Scientist: The target is UPF0102 protein ENV98_00765, from Bacteria candidate phyla: MDPRNLGRLGERVAEKFLKKKGYQILSRNFKRKWGELDLVGKKKGKIIFFEVKTSLEKEGFSPENKINRKKKSQLCKISRLYLSENKFPTETPSQIDIIAITISPNHRIRIRHYQNALEDNYY

The starting nanobody is: EVQLVESGGGLVQPGGSLRLSCVGSGRTSDFLAMGWYRQAPGQEPEFLARILDADFTEYADSVKGRFTISRDLAKSTVYLQMDYLKPEDTAVYYCNANLLFSPEDAWGQGTQVTVSS

Folding the sequences together gives this model.
Amino acid sequence: MDPRNLGRLGERVAEKFLKKKGYQILSRNFKRKWGELDLVGKKKGKIIFFEVKTSLEKEGFSPENKINRKKKSQLCKISRLYLSENKFPTETPSQIDIIAITISPNHRIRIRHYQNALEDNYY
Amino acid sequence: EVQLVESGGGLVQPGGSLRLSCVGSGRTSDFLAMGWYRQAPGQEPEFLARILDADFTEYADSVKGRFTISRDLAKSTVYLQMDYLKPEDTAVYYCNANLLFSPEDAWGQGTQVTVSS
């Protein structure tokens, strides 16, 4: 499958999954030259920034393990920009989640949701 | 707690057409993508088509241009229009659904399609 189509499929799947879990989707593909947010949602007064990772299972790796320190920094920075530009209150609760989507060789779709996946902000 | 029931199979001559239907019941709001597979005796199951929504359909190369998948979300139903059927299309056809909150797909019991002169 074309990598561009794989990513678009993954984002559509993530959106359907999140809506069924009760998230309101606020934004798709919020982008700047230096970073992007795949999906932004809201649930129970909290803003959630979703990083969507999609892969084919036959490659033998976990898509959620590909978030390096540089990517974490970019996600934190663009998340703060999103809140500022959309005039959310200063103390709006927020977090960054990962939606990992794996497509098997037999076309099964597996969805894993890792809540607050970039939480280690101390120690 | 979800069930899928296929219908529309039967005997058809080469070059003919059939339309398969698959009706979901139970917790159908949990269906993500729906699709079709087939299996001939002594063969491994073959993926045919999958639909998430109108913008996302996928076909196996063996059936591109001959088979068309469509979906009625309100009725929790998926269809497979099969045109220009060949003897090698003879198989049991299975409906499939990916589920949002389960690692296991839902499967129908299958419907026989036989293409013979």

Colleague: Every structure and binding outcome here comes from computation, not experiment.

Scientist: Numbering sequentially along each chain, the binder's Leu100, in CDR3, rests against the target's Phe17 and Lys20. Is Leu100Gln predicted to hurt binding?

Colleague: Yes, it is. Glutamine keeps Lys20 but loses Phe17, and the binder's Ser29 loses its hydrogen bond to Lys20. A polar amide probably suits that aromatic ring less well than leucine does.

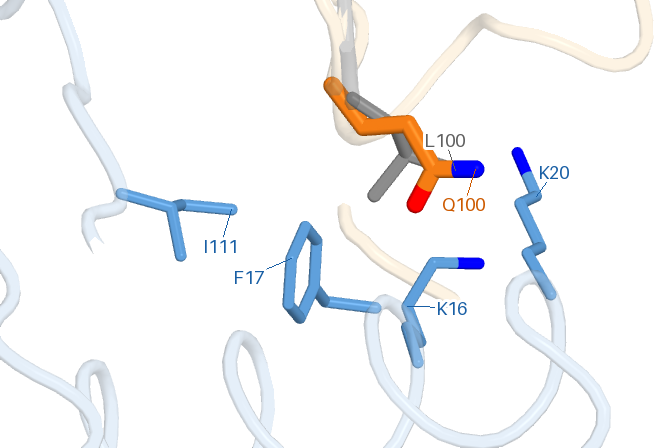
Leu100Gln, with the old side chain gray, the new one orange, and target Lys16, Phe17, Lys20 and Ile111 blue. Each close-up shows one of several predicted models, with close polar atoms joined by dashes; the text goes by what most predictions agree on, which may be fewer bonds.

Scientist: Phe56, in CDR2, lies against Arg8, Leu9 and Arg12 on the target's helix. Is Phe56Ser predicted to strengthen or weaken binding?

Colleague: To weaken it greatly, with no reliable placement of the binder. Serine is probably too small and polar to replace the ring's packing.

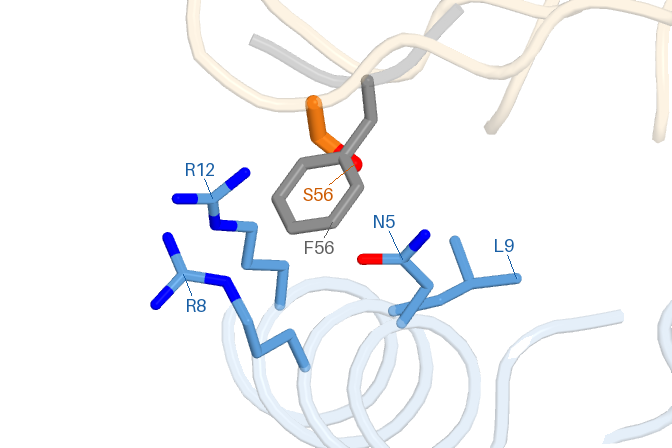
Phe56Ser beside target Asn5, Arg8, Leu9 and Arg12.

Scientist: Back at the binder's Leu100, against target Phe17 and Lys20, would Leu100Arg help or hurt?

Colleague: It hurts predicted binding badly. No trustworthy complex emerges, but a positive charge seems ill suited to a hydrophobic spot flanked by lysines.

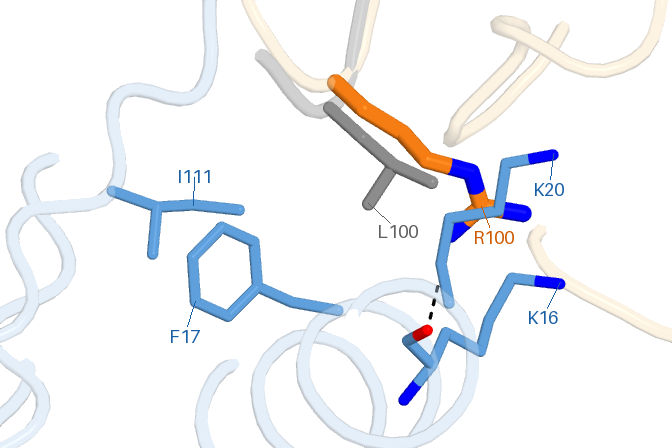
Leu100Arg beside target Lys16, Phe17, Lys20 and Ile111.

Scientist: Ser29, in CDR1, hydrogen-bonds to target Lys20, which the binder's Leu100 touches along with Phe17. Do Ser29Tyr and Leu100Ile together hurt binding?

Colleague: No, predicted binding is essentially unchanged, so the parent sequence stays. Tyrosine finds no lasting partner, while isoleucine keeps Phe17 and Lys20, and other contacts rearrange. The serine's hydrogen bond looks dispensable, though the swaps could offset each other.

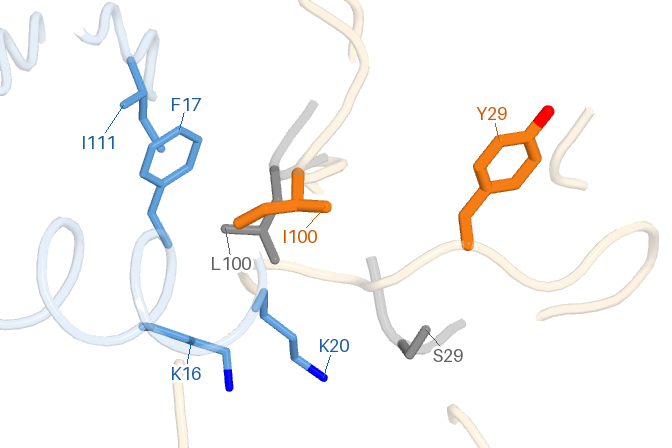
Ser29Tyr and Leu100Ile with target Lys16, Phe17, Lys20 and Ile111.

Scientist: The backbone of Pro103, in CDR3, hydrogen-bonds to target Arg108. Is Pro103Leu predicted to strengthen or weaken binding?

Colleague: Neither, so it is not kept. Leucine preserves that bond and also reaches target Arg110, but the extra contact apparently adds little.

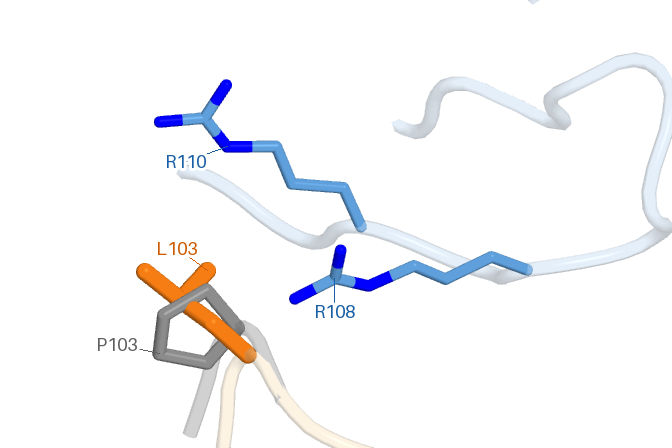
Pro103Leu beside target Arg108 and Arg110.

Scientist: Asn98, also in CDR3, touches Ile109 on a target strand. Would Asn98Gln help or hurt?

Colleague: It helps predicted binding, and this mutant becomes the parent sequence. Glutamine lies against target Arg108 and Ile109 and hydrogen-bonds to the latter's backbone, probably because the extra methylene brings its amide within reach. The binder's Asp105 gains a salt bridge to Arg108 and its Ser102 a backbone hydrogen bond there, although its Arg71 now approaches the similarly charged target Lys16.

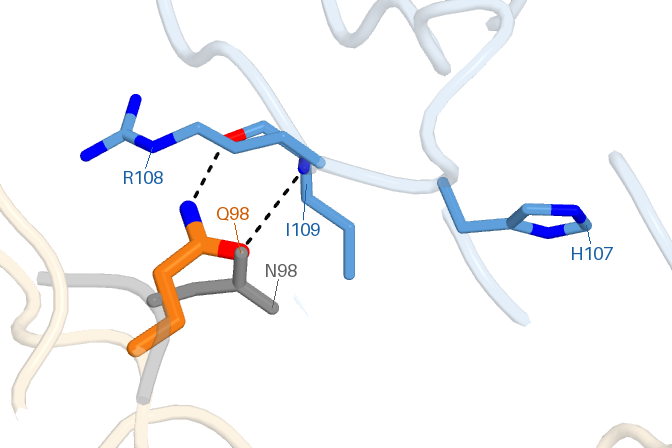
Asn98Gln beside target His107, Arg108 and Ile109.

Scientist: With the binder's Ser102, in CDR3, now bonded to target Arg108, does Ser102Ala hurt binding?

Colleague: No, computed binding hardly moves, and serine stays. Alanine makes the same backbone bond, so the hydroxyl seems unnecessary.

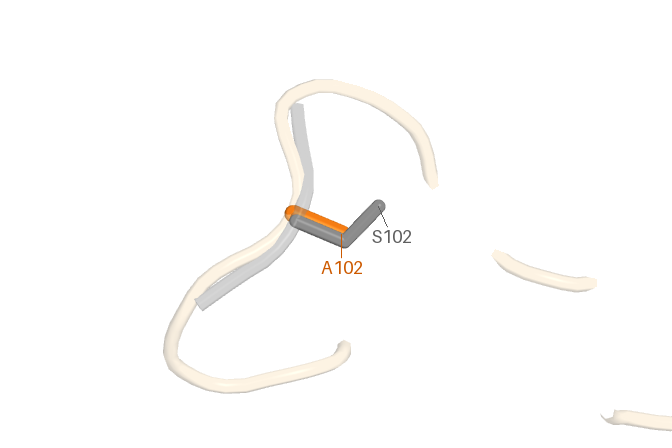
Ser102Ala, with no target residue near enough to be drawn.

Scientist: The binder's new Gln98 touches target Arg108 and bonds to the Ile109 backbone. Is Gln98Tyr predicted to strengthen or weaken binding?

Colleague: To weaken it sharply, leaving no dependable bound arrangement. Greater length alone is apparently not enough: a bulky, rigid ring probably cannot fit where the flexible amide does.

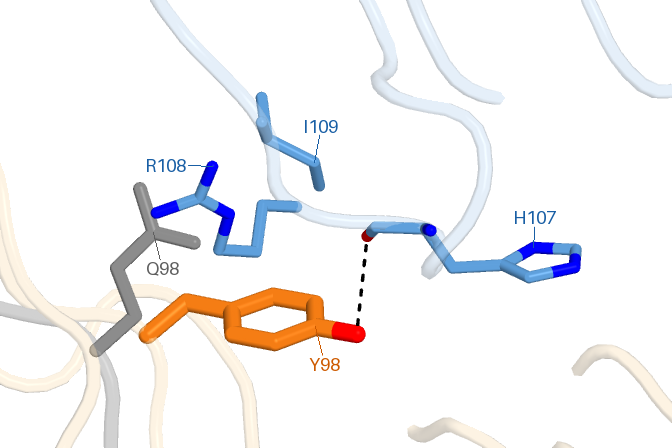
Gln98Tyr beside target His107, Arg108 and Ile109.

Scientist: Would Leu100Ile alone help or hurt, where leucine meets target Phe17 and Lys20?

Colleague: Neither, really, in the prediction, so leucine stays. Isoleucine holds Phe17 and trades Lys20 for target Lys16. Given the glutamine and arginine results, hydrophobic character seems to matter more here than exact branching.

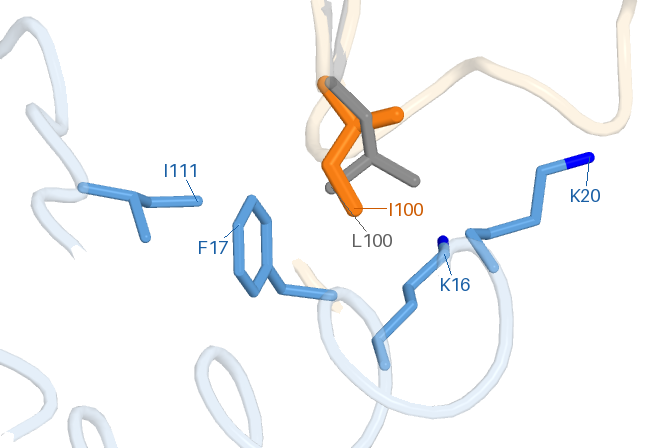
Leu100Ile beside target Lys16, Phe17, Lys20 and Ile111.

Scientist: Leu32, in CDR1, contacts target Val13, Lys16 and Ile109. Arg50, in CDR2, touches target His107 and Ile109 and hydrogen-bonds to the His107 backbone. Do Leu32Pro and Arg50Leu together hurt binding?

Colleague: Yes, predicted binding falls. Proline only grazes Val13, and the new leucine scarcely reaches His107. The binder's Gln98 picks up a bond to the His107 backbone, but its Phe56 loses target Arg12 and its Ser102 loses target Arg108. Reduced packing is a likely cause, though neither swap can be blamed individually.

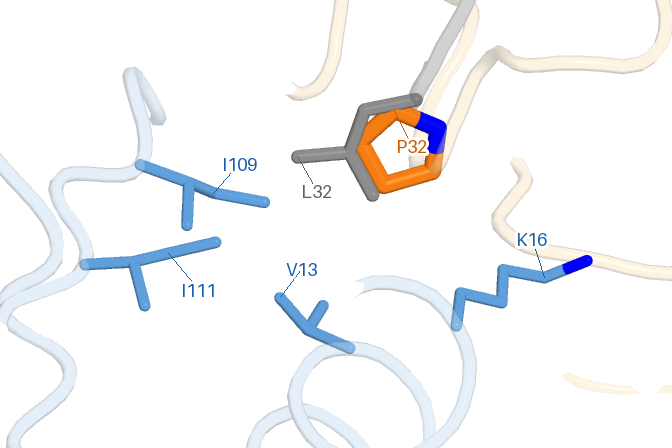
Leu32Pro beside target Val13, Lys16, Ile109 and Ile111.

Scientist: Returning to the binder's Pro103 and its backbone bond to target Arg108, is Pro103Asp predicted to strengthen or weaken binding?

Colleague: Neither; predicted binding stays about the same. The bond persists, while the binder's Gln98 slips off Arg108. Aspartate forms no salt bridge despite the nearby arginines, which may be why its charge brings no gain.

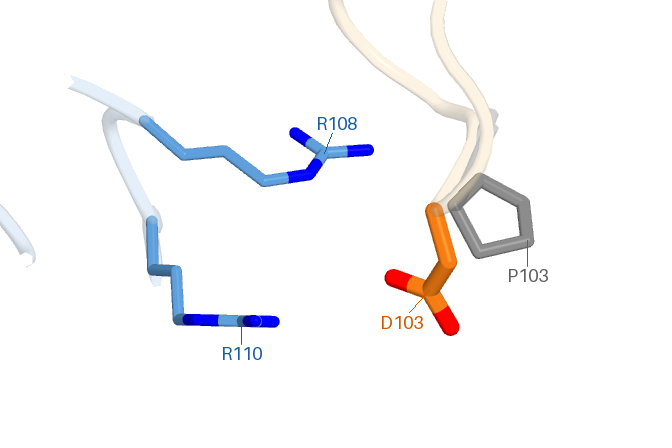
Pro103Asp beside target Arg108 and Arg110.

Scientist: Would Pro103Ala help or hurt at that same backbone contact?

Colleague: Neither, by the prediction, so proline remains. Alanine also bonds to target Arg108. The contact runs through the binder's main chain, which probably explains why such different side chains are tolerated.

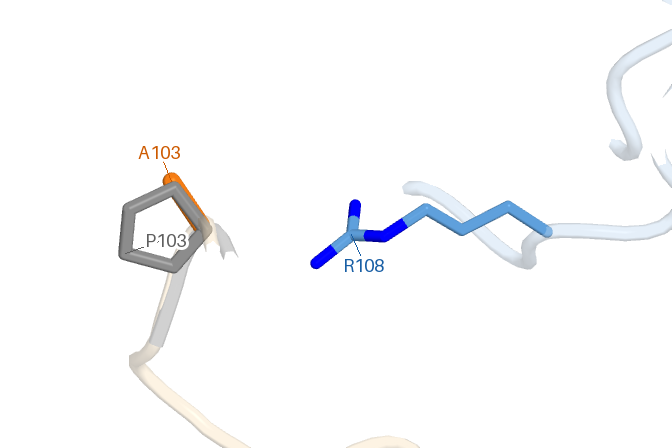
Pro103Ala beside target Arg108.

Scientist: In CDR2, Asp53 forms a salt bridge with target Arg12, while Ala54 has no consistent partner. Do Asp53Glu and Ala54Val together hurt binding?

Colleague: No, they are predicted to help, and both enter the parent sequence. Glutamate lies along Arg12 and bridges to target Lys16, while valine meets target Leu9 and Arg12. Elsewhere, the binder's Leu52 gains target Ile109 and its Phe56 gains target Met1, but its Leu32, Tyr37 and Phe47 give up contacts. Fuller coverage of the helix may explain the gain, though this mutant cannot separate the swaps.

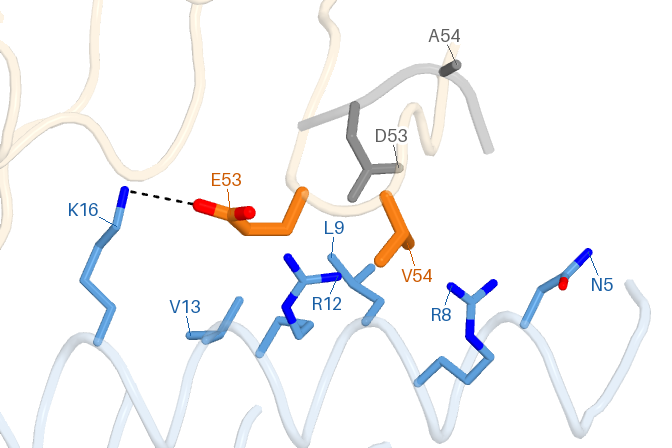
Asp53Glu and Ala54Val, with the old binder overlaid on the new pose, beside target Arg8, Leu9, Arg12 and Lys16.

Scientist: Ala33, in CDR1, just brushes target Ile109. Is Ala33Leu predicted to strengthen or weaken binding?

Colleague: To weaken it. Leucine does settle against Ile109, but the binder's Leu52 loses its contact there, and its Arg50 and Glu53 shift their interactions. The added bulk may displace neighbors that already fit well.

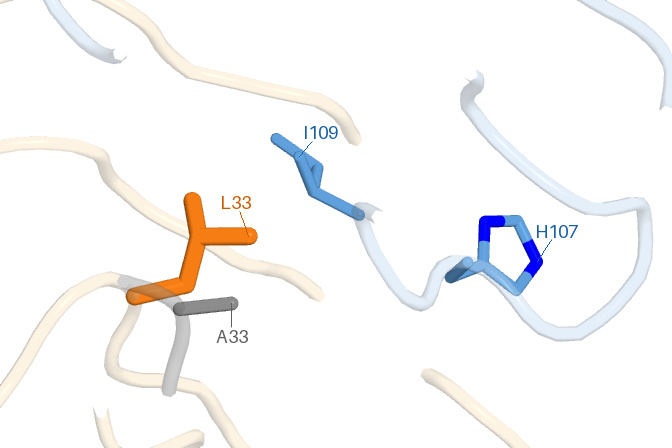
Ala33Leu beside target His107 and Ile109.

Scientist: Glu58, in CDR2, currently touches Pro105 in a target loop. Would Glu58Leu help or hurt?

Colleague: It helps modelled binding and joins the parent sequence. Leucine sits against target His107, as the binder's Arg50 and framework Phe47 now do again. A nonpolar side chain probably packs around that ring better than a carboxylate. That seems to outweigh some lost hydrogen bonds and Arg50's approach to the positively charged target Arg108.

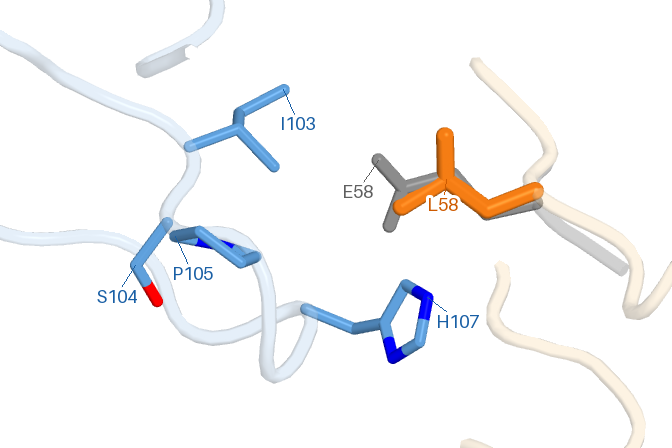
Glu58Leu beside target Ile103, Ser104, Pro105 and His107.

Scientist: The binder's Glu53 now touches target Leu9, Arg12 and Val13 and bridges to Lys16. Does reverting it with Glu53Asp hurt binding?

Colleague: No, predicted binding is essentially unchanged, and glutamate stays. The binder's Asp53 and Asp55 form salt bridges with Arg12, and CDR3 regains backbone bonds to target Arg108, while the binder's Val54 loses its helix contacts. The result hints that valine matters more in the earlier paired swap, but the contacts do not settle that.

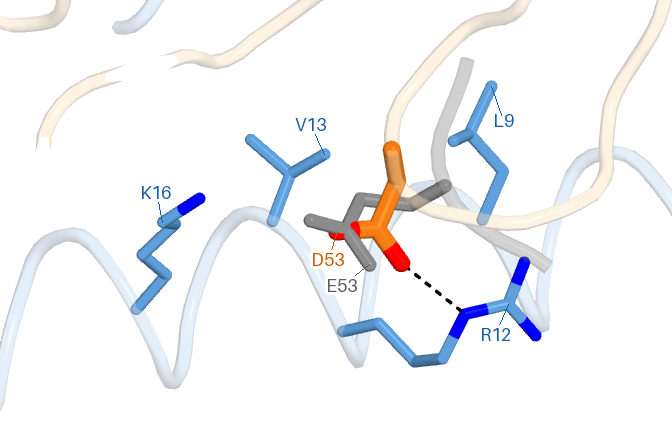
Glu53Asp beside target Leu9, Arg12, Val13 and Lys16.

Scientist: Which design comes out best overall?

Colleague: The one carrying Asp53Glu, Ala54Val, Glu58Leu and Asn98Gln, which has a confidently modelled interface and is predicted to bind far better than the start: EVQLVESGGGLVQPGGSLRLSCVGSGRTSDFLAMGWYRQAPGQEPEFLARILEVDFTLYADSVKGRFTISRDLAKSTVYLQMDYLKPEDTAVYYCNAQLLFSPEDAWGQGTQVTVSS

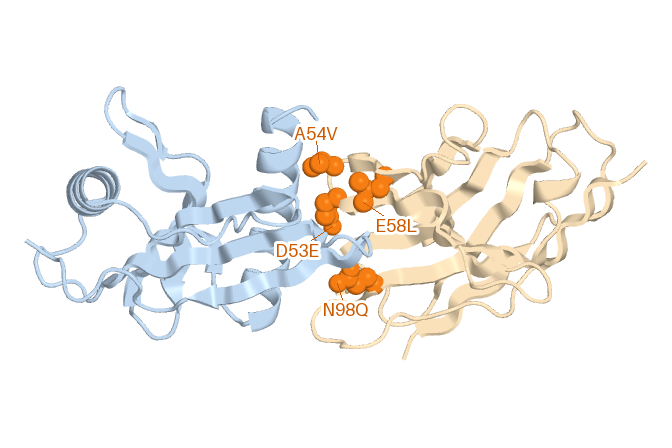
The final complex, with the target pale blue, the binder pale orange and the side chains that differ from the start as orange spheres.

Scientist: So what does this target want from a binder?

Colleague: The predictions favor hydrophobic packing along its helix, with acidic groups meeting the basic residues there. That means a large nonpolar side chain like the binder's Phe56 against target Leu9, leucine or isoleucine at binder position 100 against target Phe17, and valine at binder position 54 beside either acid at 53. Along the target's strand, they favor leucine at binder position 58 against His107, and glutamine at 98 reaching the Ile109 backbone.

They also favor retaining the binder's Leu32 and Arg50, which are only changed as a pair. Binder positions 102 and 103 appear permissive, probably because they bond through their backbones. The binder changes predicted to weaken binding are a small polar residue at 56, a polar or positive one at 100, a bulky ring at 98, and extra bulk at 33, even where it adds a contact of its own.